# Reshaping a nanobody against a RecA-dependent nuclease

The target was a recombination enhancement, RecA-dependent nuclease from Oxalobacteraceae, possibly a single domain of it. Its binding site combined a long loop bearing polar and hydrophobic side chains with a neighboring, partly acidic helix.

Target sequence: MKRSSTVAEKRHMQRVAEMGCIVCSHIYDHKDTPAQVHHVRVNHGWGRSSHFMTIPLCVEHHTGKTGVHSMGRDEFESLHGYSELRLLEIVQDKLGVN

Starting nanobody: QVQLVESGGGLVQAGGSLRLSCAASGFTRPILIRYWYRQAPGKEREWVAAINLGNGDTEYADSVKGRFTISRDNAKNTVYLQMNSLKPEDTAVYYCYVVRGEEYWGQGTQVTVSA

Here is the predicted structure of the unmutated complex.
């Protein structure tokens, strides 16, 4: 098995996507909204994050008018009450219960 | 107080090896994922490797796959980065990183690879 396991990356990304939008479910109590995988960026430079640094966001909360890409990080947090990093913590806690 | 302490950096010839360590202390909630980043002179910080401390799954940036190995010793609350076949472009300050609601960075350890 490879040390940088492609299987592990695919498994994690699939588990993240299968959660549904974390904003809809955790913040607005609306389950099973289809989600895209969003990489939470490290604010110390450009480049992709690890696939472990991912949260599931529906189209609206990913790229829509109330989404993180459209609003930016500060306004997204102000509107929804949670930062990307806090949502990441919630996602990882939920998935960490194997 | 939360601390991440890197060690093991140094000067090495191209083709050589180094092993970096990162010891963590002071976290009140379990760390789930441990990361290595690096920053070369004049460049932005970039992700290098990650390990899931629960199940041992690893991930690597394409530029280091096959040359670097991340591993863990959970009893010592320490992760390692074994760096083999080093190239001058691997020259950077290497940082240990944790995110758990907030971001935590170590002070960094310098790795210099001479031609």
């Amino acid at each position: 098995m490879k040390r940088s396991s492609t299987v592990a990356e695919k498994r994690h990304m699939q588990r993240v996507a299968e959660m549904g939008c974390i904003v809809c479910s955790h913040i607005y109590d609306h389950k099973d909204t289809p989600a895209q995988v969003h990489h939470v960026r490290v604010n110390h430079g450009w480049g992709r994050s690890s696939h472990f640094m991912t949260i599931p966001l529906c189209v609206e909360h990913h790229t829509g008018k109330t989404g993180v890409h459209s609003m930016g990080r500060d306004e997204f947090e102000s509107l929804h009450g949670y930062s990307e990093l806090r949502l990441l913590e919630i996602v990882q806690d939920k998935l960490g219960v194997n | 107080q939360v601390q991440l302490v890197e060690s093991g950096g140094g000067l090495v010839q191209a083709g050589g090896s180094l092993r970096l360590s990162c010891a963590a202390s002071g976290f009140t909630r379990p760390i789930l994922i441990r990361y290595w980043y690096r920053q070369a002179p004049g460049k932005e910080r970039e992700w290098v490797a990650a390990i899931n401390l629960g199940n041992g799954d690893t991930e690597y940036a394409d530029s280091v796959k096959g040359r670097f190995t991340i591993s863990r010793d959970n009893a010592k609350n320490t992760v390692y980065l074994q760096m083999n076949s080093l190239k001058p472009e691997d020259t950077a300050v290497y940082y240990c990183y944790v995110v758990r609601g907030e971001e935590y960075w170590g002070q960094g350890t310098q790795v210099t690879v001479s031609a």

Numbering runs sequentially along each chain, without an antibody scheme. The structures and binding effects described here, however plausible, were computed rather than measured.

Initially, the binder's Ile33 and Tyr35 (CDR1), Ala50 and Glu59 (CDR2), and Tyr97 (CDR3) met the target loop spanning Val42 to Met53. Binder Arg29 (CDR1) and Arg100 (CDR3) formed salt bridges to the helix. Each variant was made from the best design so far, the incumbent, and compared with it.

## Arginine 29 to leucine, aspartate 57 to asparagine, threonine 58 to histidine, glycine 101 to serine

Relative to the starting design, these changes made the predicted interaction far weaker. Leucine could not reproduce Arg29's salt bridge to target Glu89, but no reliable pose emerged to show which change mattered.

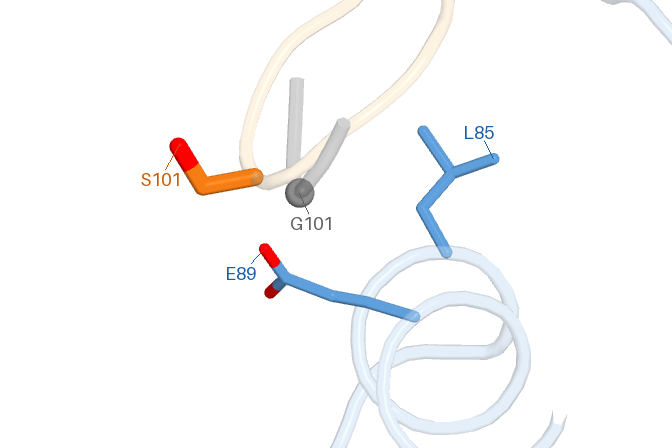
Glycine 101 to serine, overlaid on the incumbent's pose near target Leu85 and Glu89, with the old residue gray, the new orange and the target blue. These views use one predicted model apiece and draw its polar contacts as dashes; some don't hold up in repeat predictions, and the text doesn't count them.

## Arginine 29 to glycine, arginine 34 to methionine, asparagine 55 to aspartate, aspartate 57 to glutamate

As a result of these changes, predicted affinity decreased. Gly29 lost the bridge to target Glu89, and the longer Glu57 only grazed target Ala8, where aspartate had packed. Positions 34 and 55 made no steady contact before or after. New hydrogen bonds from binder Glu103 to target Asn43 apparently did not compensate.

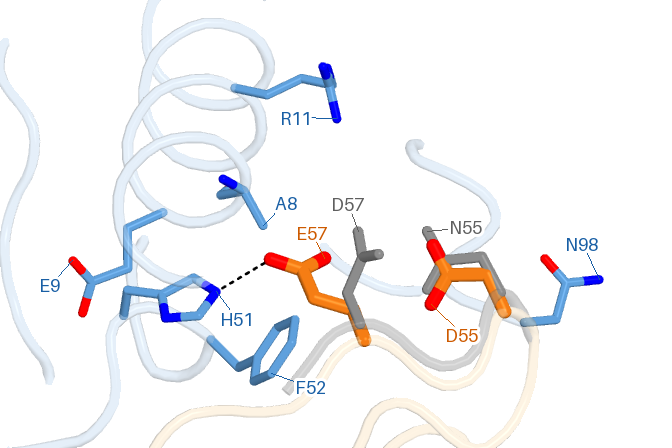
Aspartate 57 to glutamate and asparagine 55 to aspartate, with target Ala8 and Phe52.

## Leucine 32 to isoleucine, aspartate 57 to asparagine, glutamate 59 to glycine, tyrosine 97 to glutamate

With these changes, the binder was predicted to grip far worse. Its placement was uncertain. Glycine removed the side chain that had bonded to target Arg48 and Ser50, while Glu97 put a charge where a ring had met hydrophobic target Val42 and Met53.

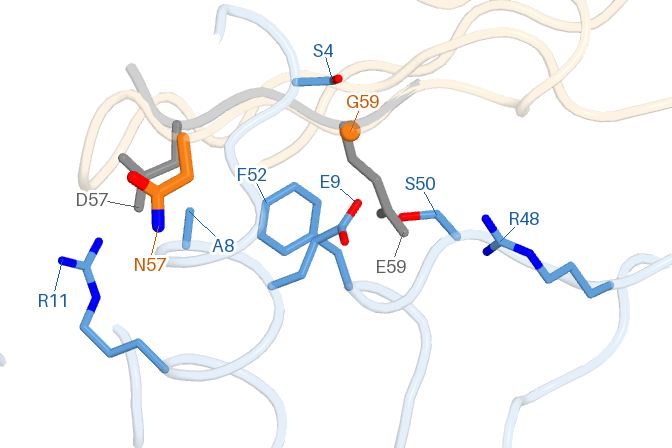
Glutamate 59 to glycine and aspartate 57 to asparagine, overlaid on the incumbent's pose near target Ala8, Arg48 and Ser50.

## Tyrosine 97 to tryptophan, arginine 100 to leucine

Modelled binding deteriorated sharply after these CDR3 changes. Trp97 still lay against target Val42 and Met53, but Leu100 lost the salt bridges to target Glu89 and Asp93. That loss seemed the likelier cause, although binder Arg29 picked up Asp93.

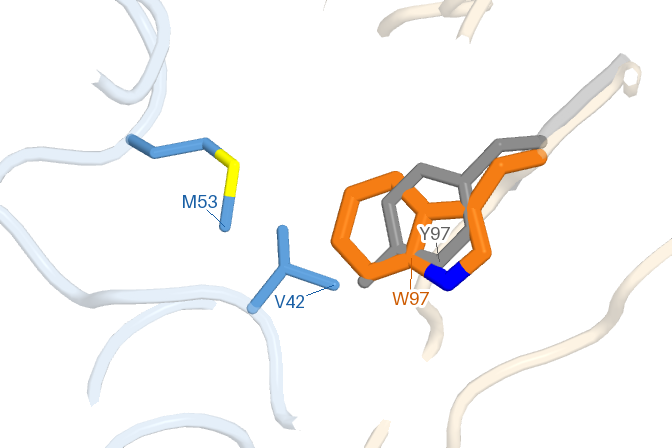
Tyrosine 97 to tryptophan, with target Val42 and Met53.

## Tyrosine 35 to tryptophan, glycine 101 to proline

This variant's predicted affinity stayed about level with the incumbent's. Trp35 hydrogen-bonded to target Ser50 and reached Phe52, and Pro101 rested on target Glu89. However, framework residues Arg45 and Trp105 lost their packing against target His44, perhaps offsetting the gains. The starting design remained the incumbent.

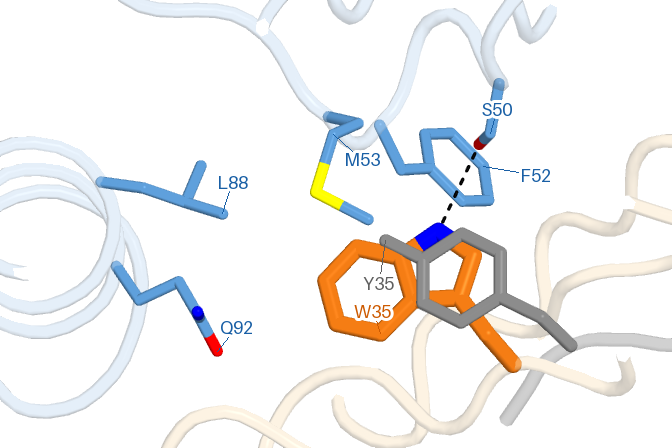
Tyrosine 35 to tryptophan, with target Ser50, Phe52 and Met53.

## Arginine 29 to lysine, isoleucine 33 to arginine, tyrosine 97 to asparagine, arginine 100 to glycine

Compared with the incumbent, this set made the computed interaction much weaker. No dependable pose was found. Plausible costs included removing Arg100's salt bridges and placing a charge where Ile33 had touched target Phe52.

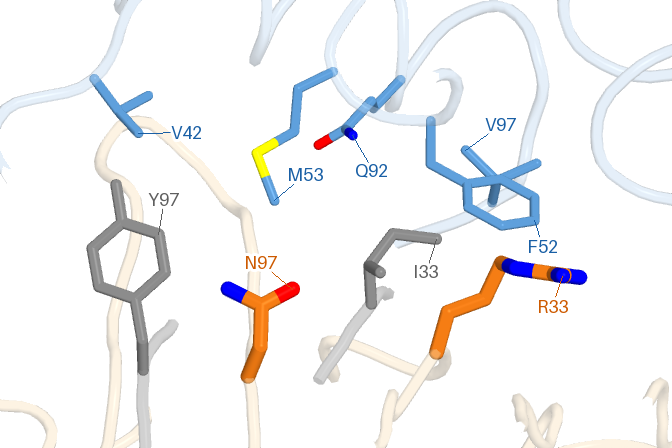
Isoleucine 33 to arginine and tyrosine 97 to asparagine, with target Val42, Phe52 and Met53.

## Isoleucine 33 to arginine, tyrosine 35 to isoleucine, alanine 50 to tryptophan, glycine 101 to aspartate

These changes lowered predicted affinity greatly. Binder positions 33, 35 and 50 had fitted around target Phe52 and Met53, so bulky Trp50 may have crowded that patch. Asp101 may also have repelled target Glu89, but the pose was too uncertain to tell.

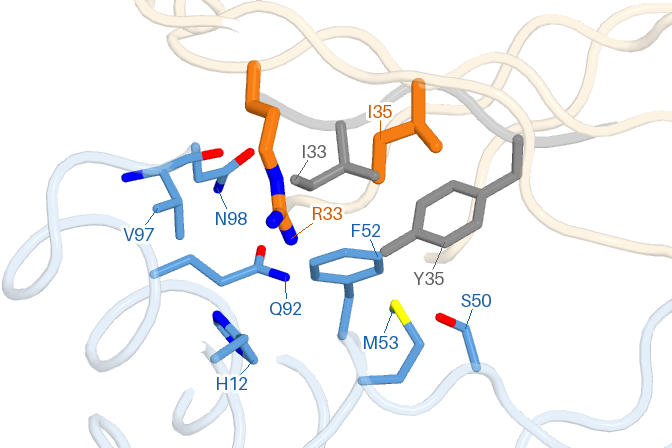
Isoleucine 33 to arginine and tyrosine 35 to isoleucine, with target Ser50, Phe52 and Met53.

## Asparagine 52 to isoleucine, glutamate 59 to arginine

With this CDR2 pair, the modelled grip was far worse. The binder could not be placed reliably. Reversing the charge at 59 plausibly turned attraction to target Arg48 into repulsion.

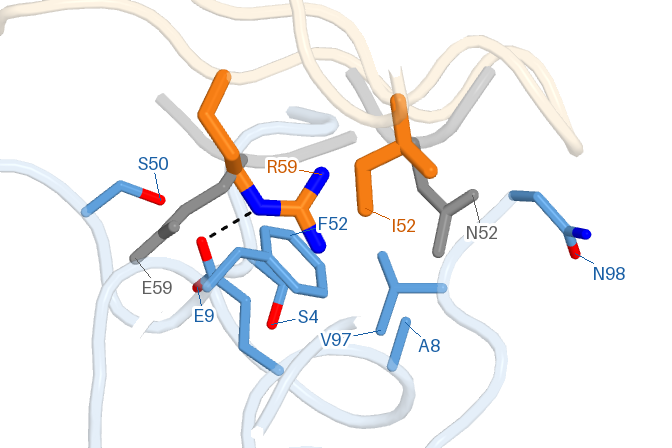
Glutamate 59 to arginine and asparagine 52 to isoleucine, with target Glu9, Ser50 and Phe52.

## Glutamate 59 to tyrosine, glutamate 103 to isoleucine

Predicted binding deteriorated severely after both replacements. A tyrosine ring probably fitted poorly into Glu59's polar network with target Arg48, Ser50 and His51. Without a trustworthy pose, the effect of changing position 103, beside target Leu85, stayed unclear.

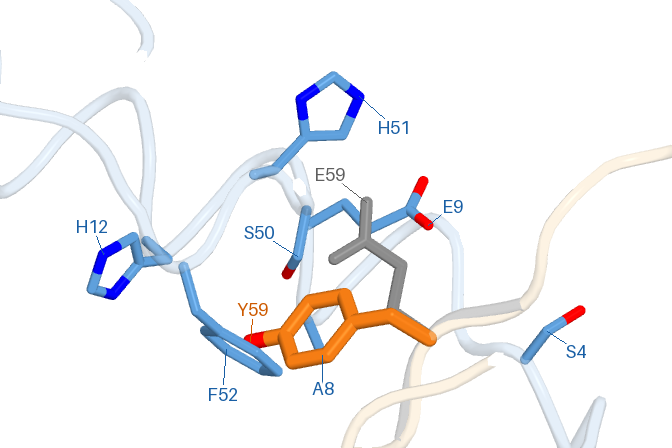
Glutamate 59 to tyrosine, overlaid on the incumbent's pose near target Glu9, Ser50 and His51.

## Glutamate 59 to aspartate, tyrosine 97 to serine

This variant's predicted affinity rose above the incumbent's, and both changes were carried forward. The shorter Asp59 gave up the salt bridge to target Arg48 but kept its hydrogen bonds to Ser50 and the His51 backbone, adding one to the His51 side chain.

Ser97 made no steady contact, while binder Arg45 gained backbone-to-backbone hydrogen bonds with target His44 and Trp46. Smaller side chains may have let the loop settle against the framework, though neither change was tested alone.

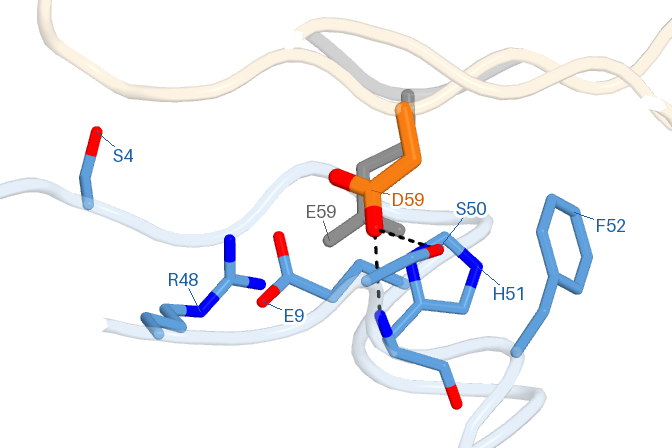
Glutamate 59 to aspartate, with target Arg48, Ser50 and His51.

## Aspartate 59 to asparagine, glutamate 102 to valine

Relative to the new incumbent, these changes made the predicted interaction far weaker. No convincing pose remained. Glu102 in CDR3 had only brushed target Leu85, so suspicion fell on Asn59, which matched aspartate's size but lacked its charge and replaced a hydrogen-bond acceptor with a donor.

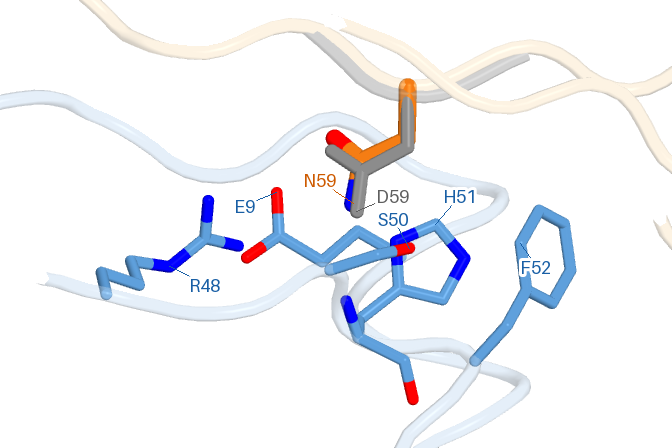
Aspartate 59 to asparagine, overlaid on the incumbent's pose near target Ser50 and His51.

## Arginine 29 to lysine, alanine 50 to tyrosine, asparagine 52 to methionine, arginine 100 to histidine

As a result of this set, computed affinity fell steeply. The pose was unresolved, but larger residues at 50 and 52 may have crowded target Phe52. Histidine, shorter and mostly neutral, was unlikely to preserve Arg100's salt bridges.

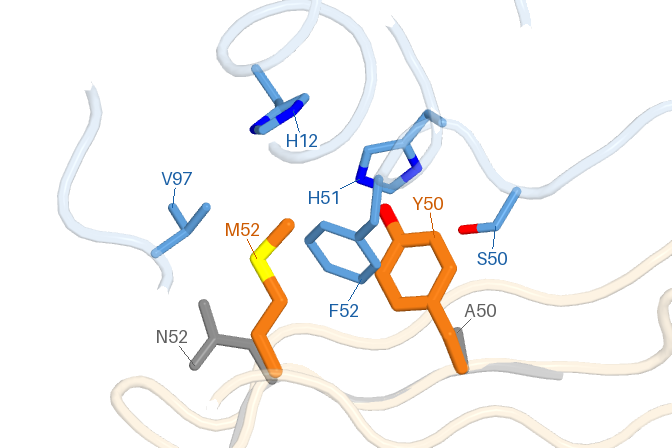
Alanine 50 to tyrosine and asparagine 52 to methionine, overlaid on the incumbent's pose near target Phe52 and Val97.

## Leucine 32 to serine, isoleucine 33 to histidine, isoleucine 51 to phenylalanine, threonine 58 to tyrosine

With these changes, the binder was predicted to grip better, and all were carried forward. In CDR1, His33 kept contact with target Phe52 and Val97, added Gln92 and hydrogen-bonded to Asn98, suggesting that a polar ring suited this mixed surface.

In CDR2, Tyr58 leaned on target Ser5, Asn52 gained a hydrogen bond to the backbone of target Val97, and Asp57 met target Phe52. Ser32 and Phe51 only skimmed the target. No single change could be credited.

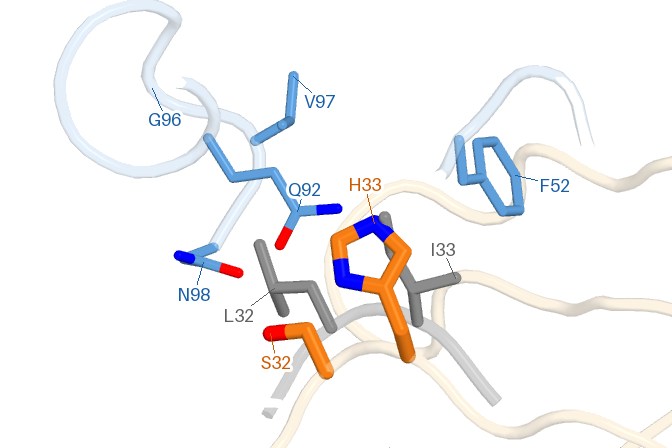
Isoleucine 33 to histidine and leucine 32 to serine, with target Phe52, Gln92, Val97 and Asn98.

## Alanine 50 to valine, aspartate 57 to serine, aspartate 59 to threonine, glycine 101 to alanine

Modelled binding deteriorated greatly after these changes. The binder's position became uncertain. Threonine removed the carboxylate that had bonded to target Ser50 and His51, and the changes at 50 and 57 may have disturbed packing around target Phe52.

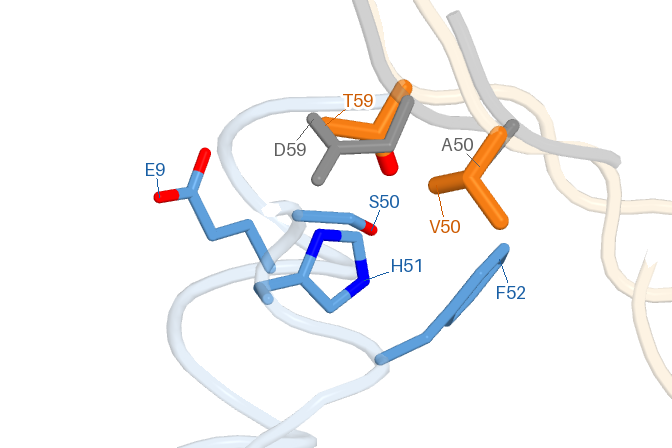
Aspartate 59 to threonine and alanine 50 to valine, overlaid on the incumbent's pose near target Ser50, His51 and Phe52.

## Tyrosine 35 to threonine, alanine 50 to arginine, aspartate 57 to glutamate, glutamate 103 to tyrosine

This variant's expected affinity sank far below the incumbent's. Binder positions 35, 50 and 57 had all touched target Phe52, and Glu103 had hydrogen-bonded to the backbone of target Asn43. Either area could have suffered, but no reliable pose showed how.

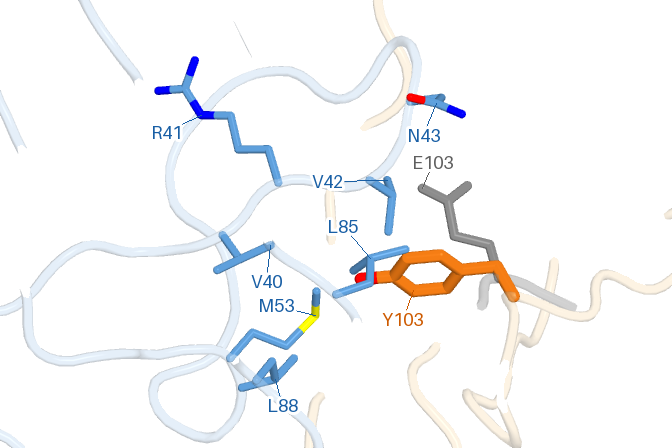
Glutamate 103 to tyrosine, overlaid on the incumbent's pose near target Val42, Asn43 and Leu85.

## Tyrosine 35 to phenylalanine, arginine 100 to serine

Against the incumbent, this pair made the predicted interaction much weaker. Phe35 kept target Ser50 and Met53 but lost Phe52. Ser100 lost the bridges to target Glu89 and Asp93, and binder Arg45's backbone bonds disappeared. Again binder Arg29 reached Asp93 without rescuing the variant.

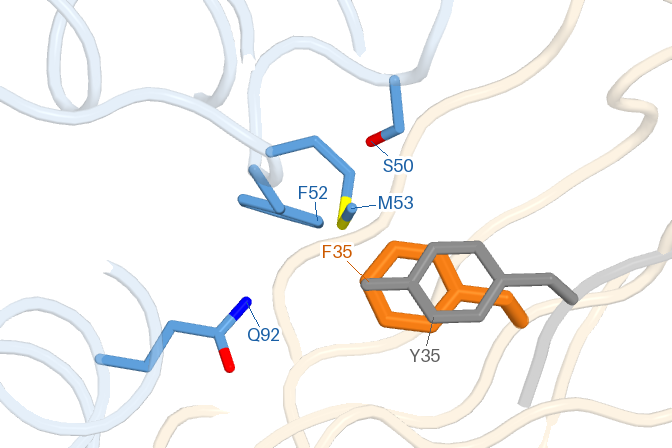
Tyrosine 35 to phenylalanine, with target Ser50, Phe52 and Met53.

## Histidine 33 to isoleucine, tyrosine 35 to methionine, aspartate 59 to tyrosine, glutamate 103 to tryptophan

Predicted affinity dropped sharply as a result of these changes. More hydrophobic side chains replaced the hydrogen-bonding partners of target Asn43, Ser50, His51 and Asn98. This was a plausible cost, although the pose was undetermined.

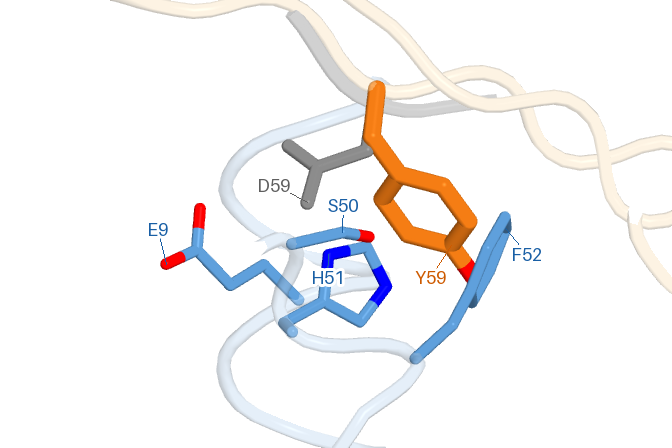
Aspartate 59 to tyrosine, overlaid on the incumbent's pose near target Ser50 and His51.

## Serine 32 to leucine, histidine 33 to isoleucine, phenylalanine 51 to isoleucine, tyrosine 58 to alanine

With these changes, the computed grip was worse. Positions 32, 33 and 51 had returned to their starting residues. Ile33 retained only target Phe52, and Ala58 scarcely reached target Ser5, supporting roles for His33 and Tyr58 without separating them.

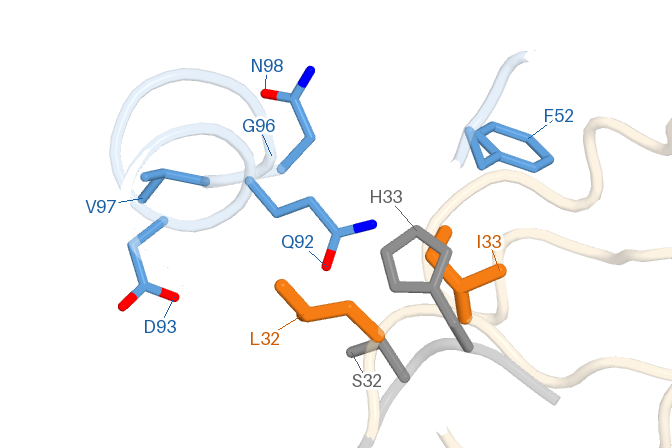
Histidine 33 to isoleucine and serine 32 to leucine, with target Phe52, Gln92, Val97 and Asn98.

## Aspartate 57 to asparagine, tyrosine 58 to phenylalanine

Predicted binding deteriorated greatly after this pair. Asn57 lay against target Ala8 instead of Phe52, and Phe58, lacking the hydroxyl, only grazed target Ser4 and Ser5. Binder His33 and Asn52 also lost their contacts with target Val97. These modest shifts did not fully explain so large a drop.

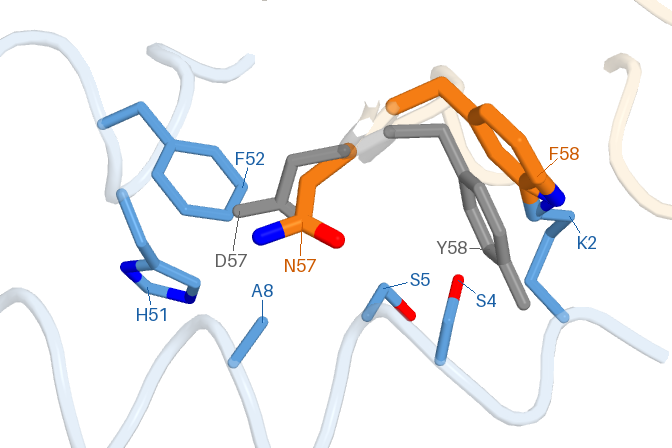
Tyrosine 58 to phenylalanine and aspartate 57 to asparagine, with target Ser5, Ala8 and Phe52.

## The final design

The best design combined leucine 32 to serine, isoleucine 33 to histidine, isoleucine 51 to phenylalanine, threonine 58 to tyrosine, glutamate 59 to aspartate and tyrosine 97 to serine. It had a confidently modelled interface and was predicted to bind far better than the start.

Final sequence: QVQLVESGGGLVQAGGSLRLSCAASGFTRPISHRYWYRQAPGKEREWVAAFNLGNGDYDYADSVKGRFTISRDNAKNTVYLQMNSLKPEDTAVYYCSVVRGEEYWGQGTQVTVSA

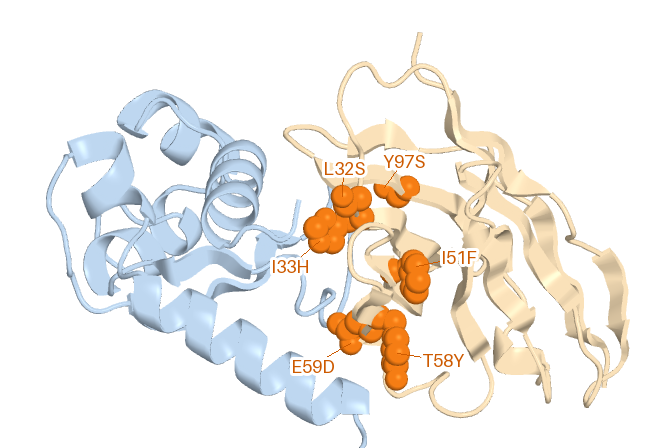
The final complex, with the target pale blue, the binder pale orange and side chains differing from the start as orange spheres.

## What this target wants from a binder

Because changes always came in groups, these preferences are inferences. The predictions favored an acid at binder position 59, preferably aspartate, bonding to target Ser50 and His51 despite the nearby target Glu9. They also favored arginines at 29 and 100, facing the acidic patch of target Glu89 and Asp93.

Around target Phe52 and Met53, they favored histidine at binder position 33, tyrosine or possibly tryptophan at 35, a small alanine at 50 and aspartate at 57, with Tyr58 reaching target Ser5. An aromatic ring at binder position 97 was dispensable, at least alongside Asp59.

The predictions argued against removing the acid at 59, replacing Arg100 or Asp57, and enlarging Ala50, since every variant that did so fared worse.